Mutating a minibinder against flagellar FliJ

The target is the flagellar protein FliJ from Ectothiorhodospiraceae.

Target sequence: MTRSKRMQPVANVVHNRQQNAARVMGERQRALDDQQNRLQELNNYRDEYARRFEDGGESMAGINMRDYRLFLSRLNEAIEEQARRVELARAALEQSRGQWTATRVHSDAVNKVVERMQADERRDEDRREQKENDEFGQRPRRPHDK

Starting minibinder sequence: MKTEEELVEEFKKQLKELMEKNGIDISDKIKDYLEEGKRFIKVMKAVSDDEDTILFIMKMMVKMFVVSLLRKR

Computed backbone of the complex, before any changes:
């Protein structure tokens, strides 16, 4: 068994680890995007409902200032909680990106080692083939060989 | 705690009742408000574990939708 063939199980494991890390990173990116969209929706709702209340001017179908302030307070609490969730998702993505980077560096290193082994093996095989061809078609060497 | 579907049905009921109380007929804007309310309830349920907070926000949202409808006529 050649050196490069002995390395194939290692290369396979490292490749699989890289693929898994990439999948996790993609999942974390989508989770972050979802959390950011939810935060944006909450901010949009707060801004729009604040605008609607201001434009109402007078009493709004039984809405008083105390109820409105409580509404905004509750909405702001939800926004703050969602902002915390965004930061957690961002940290998770950052962690997965570091893990993916480490697996890519490792995979590149293993691939380079395998490529050098394969190149060496081709040179050894070419030397062997040339030697066999020389022996098969051999003419006597010059008489000084002894 | 109510499911998202139960909350959406409660929202629709409150909106319909308050519209009837204020003499508001069906308009093109009702579909938009129904979709806005459904999405807002989904977001609030995902973020909050407090049903009373969700129900209070829903009640205020219904009132604000009705006010918006009254101002456009």
């Amino acid at each position: 068994m050649t050196r490069s063939k002995r390395m194939q199980p290692v290369a396979n494991v490292v490749h699989n680890r890289q693929q898994n890390a990439a999948r996790v990173m993609g999942e974390r990116q989508r989770a972050l995007d979802d959390q950011q969209n939810r935060l944006q929706e909450l901010n949009n709702y707060r801004d729009e409902y604040a605008r609607r209340f201001e434009d109402g001017g007078e009493s709004m179908a039984g809405i008083n200032m105390r109820d409105y302030r409580l509404f905004l307070s509750r909405l702001n609490e939800a926004i703050e909680e969602q902002a915390r969730r965004v930061e957690l998702a961002r940290a998770a993505l950052e962690q997965s990106r570091g893990q993916w980077t480490a697996t890519r560096v490792h995979s590149d290193a293993v691939n380079k080692v395998v490529e050098r082994m394969q190149a060496d093996e081709r040179r050894d095989e070419d030397r062997r083939e040339q030697k066999e061809n020389d022996e098969f078609g051999q003419r006597p060497r010059r008489p000084h060989d002894k | 705690m109510k499911t998202e579907e139960e909350l959406v049905e409660e929202f629709k009921k409150q909106l319909k009742e308050l519209m009837e109380k204020n003499g508001i007929d069906i308009s093109d804007k009702i579909k938009d408000y129904l979709e806005e309310g459904k999405r807002f309830i989904k977001v609030m349920k995902a973020v909050s574990d407090d049903e009373d907070t969700i129900l209070f926000i829903m009640k205020m949202m219904v009132k604000m939708f009705v006010v918006s409808l009254l101002r456009k006529r």

All structures and binding changes here are computed predictions, not measurements.

Step 1 is F56E/R71K. The binder's Phe56 lies against target Asp67, Leu70 and Phe71, and its Arg71 hydrogen-bonds to the backbone of target Asp55. With these mutations applied, predicted binding is greatly reduced. The model cannot place the binder reliably, so there are no new contacts to read. A carboxylate probably sits poorly beside an aspartate and two hydrophobic side chains, though R71K may contribute. The starting design is kept.

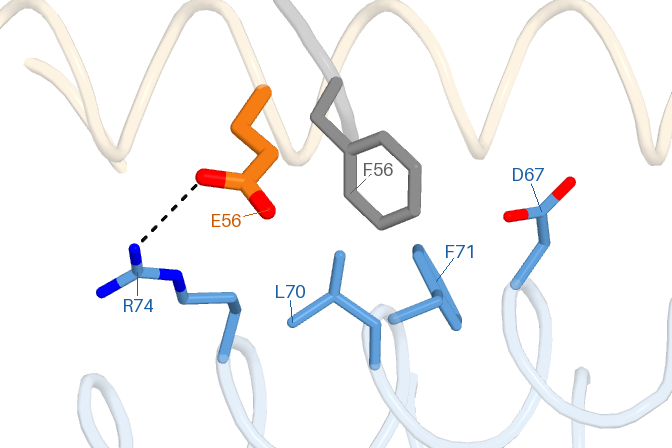
F56E beside target Asp67, Leu70, Phe71 and Arg74, with the old side chain gray, the new one orange and target residues blue. In every panel, a dashed line is a polar contact in that particular model; the text counts only contacts that most of the models share.

Step 2, F40K/V47I/K63H, changes three binder residues: Phe40, which touches target Tyr45, Tyr49 and Leu75; Val47, which meets target Ala78, Glu81, Gln82 and Arg85; and Lys63, which rests on target Ile63. The combination appears to impair predicted binding severely and is dropped. No dependable complex emerges, perhaps because lysine brings a charge into an aromatic patch.

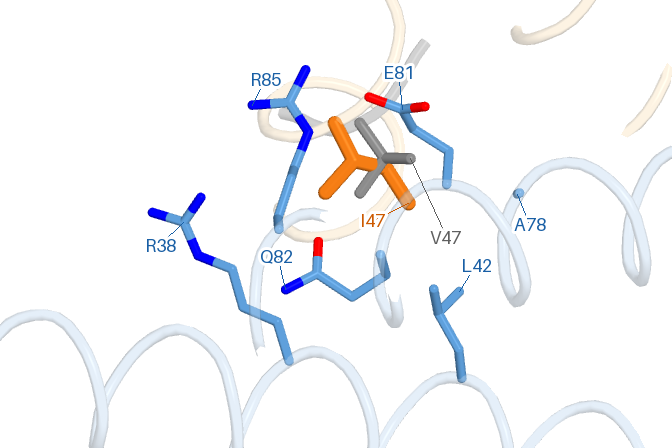
V47I with target Leu42, Ala78, Glu81, Gln82 and Arg85.

Step 3 is E36I/K63Y. Binder Glu36 contacts target Tyr45, hydrogen-bonds to Tyr49 and forms a salt bridge with Arg52, while binder Lys63 touches target Ile63. The thing to know about this pair is that it sharply weakens the modelled interaction. The binding geometry becomes uncertain. Position 36 may prefer a polar side chain, but its effect cannot be separated from that of the new tyrosine.

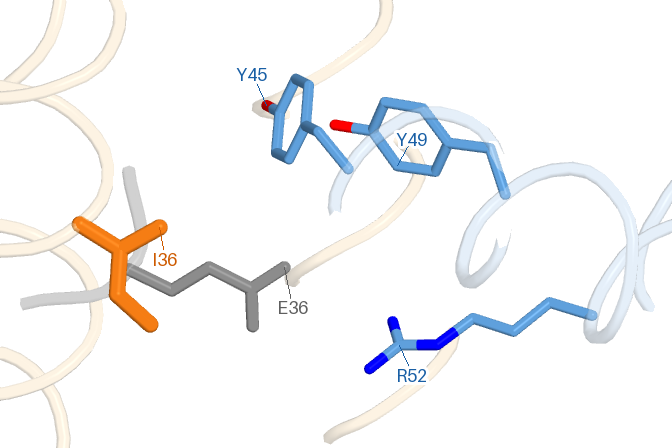
E36I with target Tyr45, Tyr49 and Arg52.

Step 4 is R39K/A46N/K63I. Binder Arg39 pairs with target Glu41, binder Ala46 touches target Arg38 and makes a backbone hydrogen bond with Arg85, and binder Lys63 meets target Ile63. On evaluation, this binder is predicted to bind far more weakly than the best design so far. It has no trustworthy placement, and the old contacts do not single out a cause.

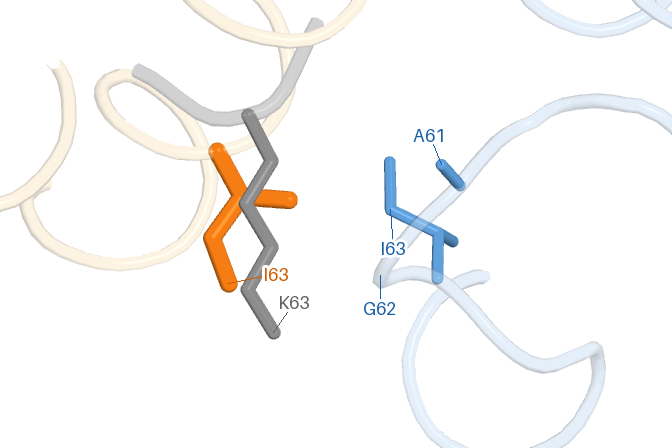
K63I with target Ala61, Gly62 and Ile63.

Step 5, A46I/M64E, replaces binder Ala46, next to target Arg38 and Arg85, and binder Met64, which sits among target Tyr49, Tyr68 and Phe71. With both applied, binding is expected to fall steeply. The model settles on no clear arrangement. Burying glutamate among aromatic rings would strip water from its charge, which is a plausible cost.

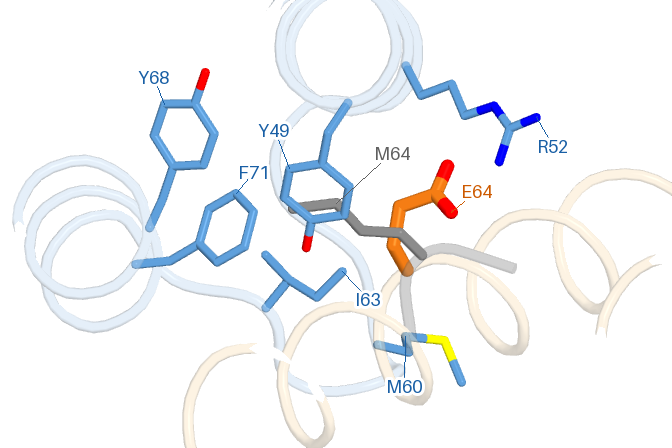
M64E with target Tyr49, Arg52, Tyr68 and Phe71.

Step 6 is V43Y/M60N. Binder Val43 leans on target Arg38 and Leu42, and binder Met60 covers target Ile63, Asp67 and Phe71. The pair appears to impair computed binding badly, leaving no credible docked structure. Tyrosine may be too bulky at 43, and asparagine too polar to cover the target's Phe71.

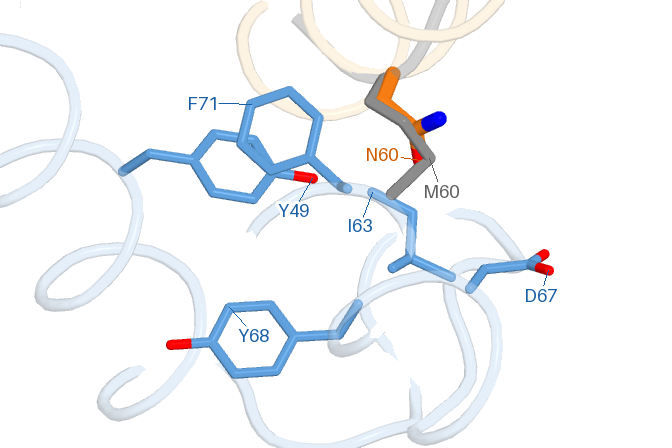
Binder M60N with target Ile63, Asp67, Tyr68 and Phe71.

Step 7, V43Q/V67L, again changes binder Val43, by target Arg38 and Leu42, along with binder Val67, which touches target Met60. The main point is that the predicted interaction becomes much weaker. The new contacts cannot be established. Glutamine may be a poor partner for the target's Leu42, or the longer leucine may crowd its Met60.

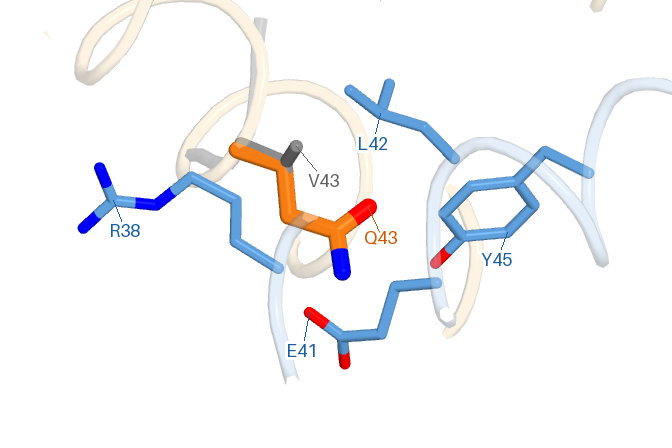
V43Q laid onto the earlier design's pose, with target Arg38, Glu41, Leu42 and Tyr45.

Step 8 is E36M/F40Y/V47F. Binder Glu36 and Phe40 share target Tyr45 and Tyr49, and binder Val47 fits against target Ala78, Glu81 and Gln82. Once evaluated, this variant is expected to bind much more weakly than the best design so far, and its position on the target is unresolved. Lost polarity at 36, a buried hydroxyl at 40 and extra bulk at 47 are all possible causes.

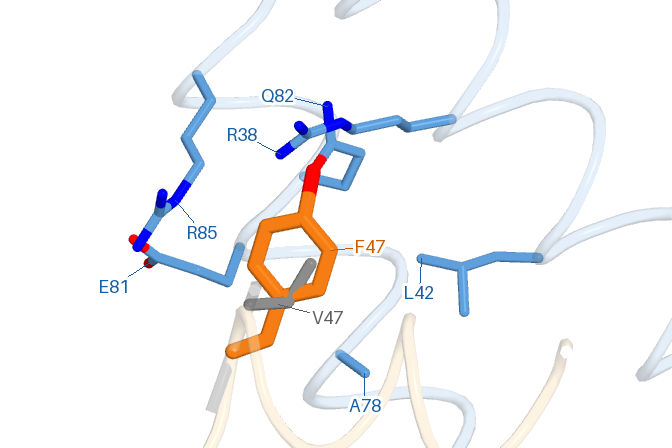
V47F with target Leu42, Ala78, Glu81, Gln82 and Arg85.

Step 9, M64G/V67F, changes binder Met64, which touches target Tyr49, Tyr68 and Phe71, and binder Val67, next to target Met60. With these in place, modelled binding is heavily reduced, and no convincing complex forms. Glycine offers no side chain to the aromatic patch and tends to loosen helices, while phenylalanine may not fit at 67.

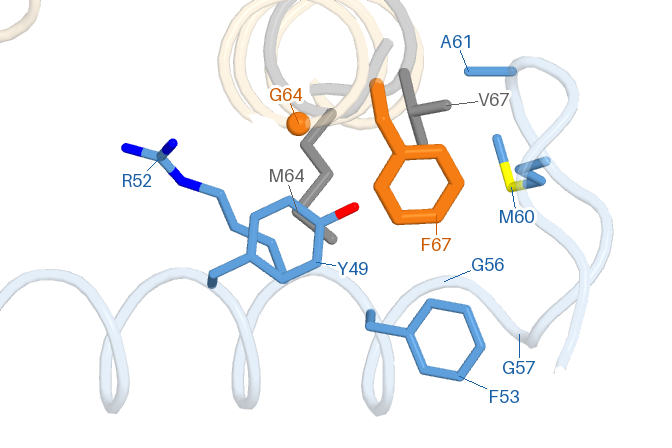
V67F and M64G with target Tyr49, Arg52, Phe53, Gly56 and Met60.

Step 10 is F40V/M64D. Both binder residues touch target Tyr49, with Phe40 also reaching target Tyr45 and Leu75, and Met64 target Tyr68 and Phe71. The mutations appear to impair predicted binding greatly. The model gives no firm orientation, plausibly because two large hydrophobic contacts are cut back at once. The starting sequence is still the best design so far.

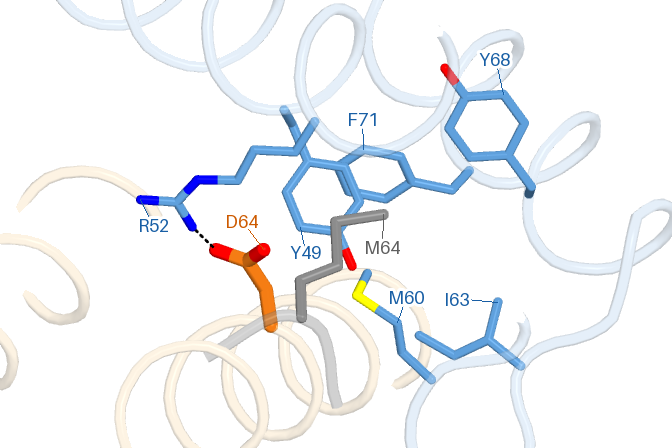
M64D with target Tyr49, Arg52, Tyr68 and Phe71.

Step 11 is A46T/T53V/I57M. Binder Ala46 lies by target Arg38 and Arg85, binder Thr53 touches target Arg74, and binder Ile57 touches target Phe71 and Arg74. The thing to know here is that the predicted interaction stays about the same. Thr46 keeps the backbone bond to target Arg85 but leaves Arg38, Val53 still meets target Arg74, and Met57 adds target Leu75. Binder Phe40, however, loses its packing against target Tyr49 and Leu75, so gains and losses may cancel. These mutations are not carried forward.

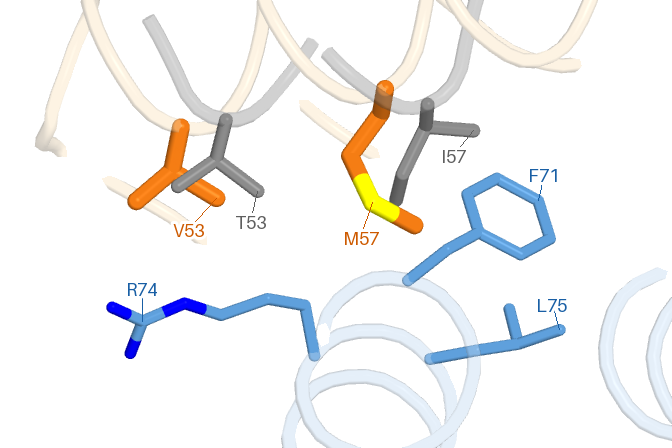
I57M and T53V with target Phe71, Arg74 and Leu75.

Step 12 is M44H/F56S/M64L. Binder Met44 touches target Ala78, binder Phe56 covers target Asp67, Leu70 and Phe71, and binder Met64 meets target Tyr49, Tyr68 and Phe71. Evaluation predicts far weaker binding than for the best design so far, with no reliable structure of the complex. Losing the ring at 56 is a likely cost, so this says little about leucine at 64 alone.

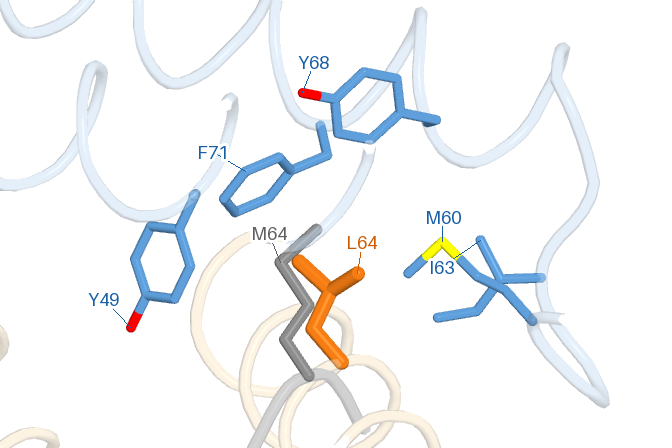
M64L with target Tyr49, Met60, Ile63, Tyr68 and Phe71.

Step 13 is E36N/V43L/M60I. Binder Glu36 engages target Tyr45, Tyr49 and Arg52, binder Val43 touches target Arg38 and Leu42, and binder Met60 spans target Ile63, Asp67 and Phe71. With the three applied, predicted binding is enhanced, and this becomes the best design so far. Leu43 keeps valine's partners and adds target Glu41 and Tyr45. Asn36 holds target Tyr45 but gives up the Tyr49 hydrogen bond and the salt bridge, and Ile60 retains only target Phe71. Binder Met64 also leaves target Phe71, and binder Phe65 leaves target Tyr49 and Arg52. Leucine's longer hydrophobic reach may outweigh these losses, but no mutation is tested alone.

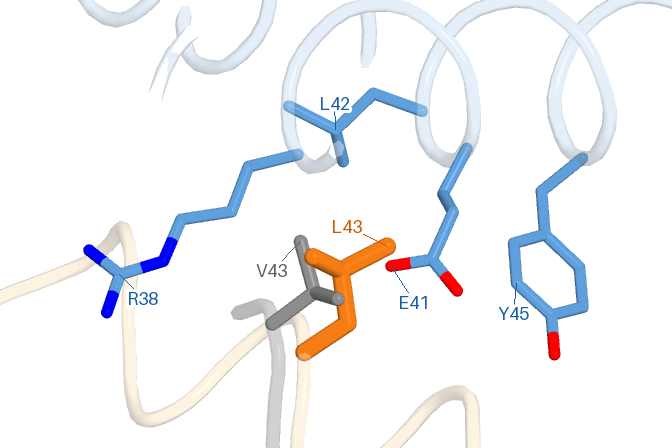
V43L with target Arg38, Glu41, Leu42 and Tyr45.

Step 14 adds Y33S/V47M to that design, in which binder Tyr33 only grazes target Tyr49 and Arg52, and binder Val47 rests on target Leu42. The pair appears to impair modelled binding severely and is discarded. The binder's placement is uncertain. Position 47 may lack room for anything larger than valine, or Tyr33 may matter in a way its slight contacts do not show.

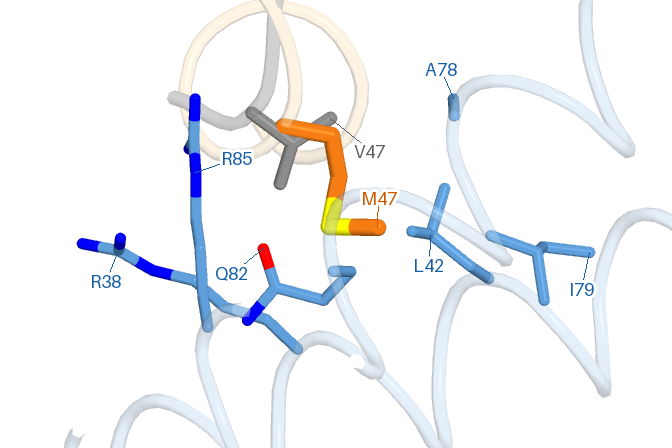
V47M laid onto the earlier design's pose, with target Arg38, Leu42, Ala78 and Gln82.

Step 15 is F40W/M61P. Binder Phe40 contacts target Tyr45, Tyr49 and Leu75, and binder Met61 touches target Tyr49. What matters about this pair is that it greatly weakens the computed interaction, so it is not kept. Trp40 meets target Leu42, Tyr45 and Leu75 and hydrogen-bonds to Tyr45, but leaves Tyr49, while Pro61 touches target Tyr45, Tyr49 and Phe71. Among other shifts, binder Lys63 gains a salt bridge with target Asp67, and target Tyr45 loses its backbone bond with binder Asn36 and its contact with binder Leu43. The contacts alone do not explain so large a drop. Proline probably strains the binder's third helix, and tryptophan may displace its neighbours.

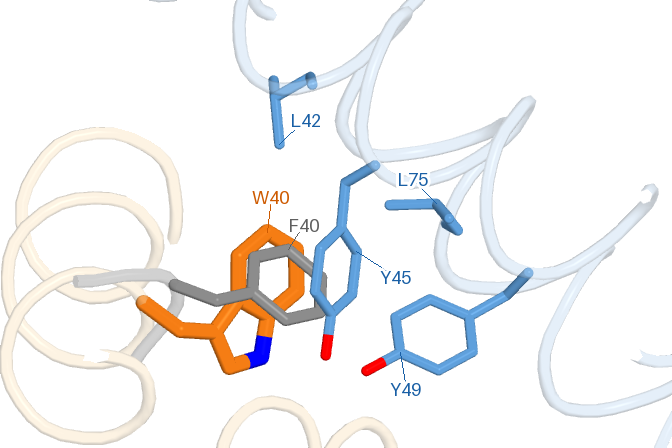
F40W with target Leu42, Tyr45, Tyr49 and Leu75.

Step 16 is A46S/M64F. In the best design so far, binder Ala46 just brushes target Arg38 and Arg85, and binder Met64 lies against target Tyr49, Arg52, Phe53 and Ile63. On evaluation, this binder is predicted to bind more strongly, and both mutations are kept. Ser46 makes a backbone hydrogen bond with target Arg85, and Phe64 adds target Met60 and Tyr68 to methionine's partners. Binder Val47, Ile60 and Arg71 gain target Gln82, Asp67 and Ser59 respectively, while binder Met61 loses target Tyr49 and binder Val67 loses target Ala61. The ring plausibly fills this largely aromatic pocket better, though serine may share the credit.

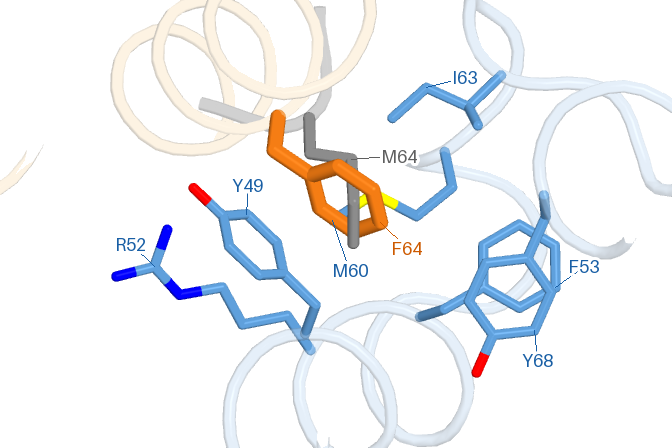
M64F with target Tyr49, Arg52, Phe53, Met60, Ile63 and Tyr68.

The best design overall carries E36N/V43L/A46S/M60I/M64F. It is predicted to bind far better than the starting design, and its interface is modelled with confidence.

Final sequence: MKTEEELVEEFKKQLKELMEKNGIDISDKIKDYLENGKRFIKLMKSVSDDEDTILFIMKIMVKFFVVSLLRKR

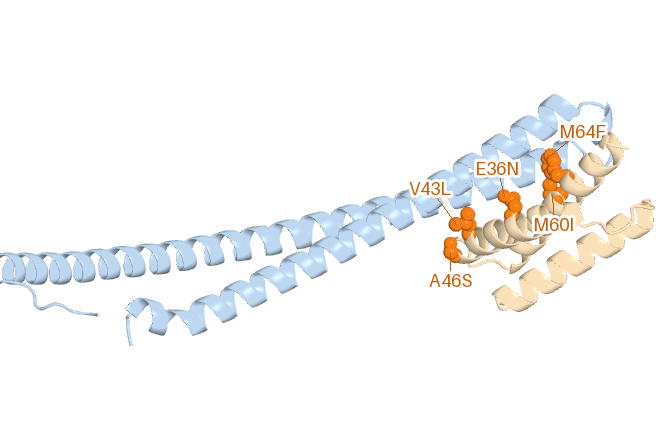
The whole final complex, with the target pale blue, the binder pale orange and side chains that differ from the start as orange spheres.

Against FliJ, the predictions favor a hydrophobic face across the binder's second and third helices. Three phenylalanines carry it: Phe40 on target Tyr45, Tyr49, Phe71 and Leu75; Phe56 on target Asp67, Leu70 and Phe71; and Phe64 in the pocket around target Tyr49, Phe53 and Tyr68. Aliphatic binder residues fill in around them, with leucine at 43, isoleucine at 57 and 60, and compact valines at 47 and 67. At the edges, the favored binder has a polar asparagine at 36 by target Tyr45, arginine at 39 paired with target Glu41, and a small residue such as serine at 46 by target Arg85.

The predictions disfavor charged or much smaller side chains at binder positions 40, 56 and 64, larger rings at 40, polar ones at 43 and 60, extra bulk at 47 and 67, and proline or glycine within the third helix. Every step changes several residues together, so each of these preferences is an inference from combinations.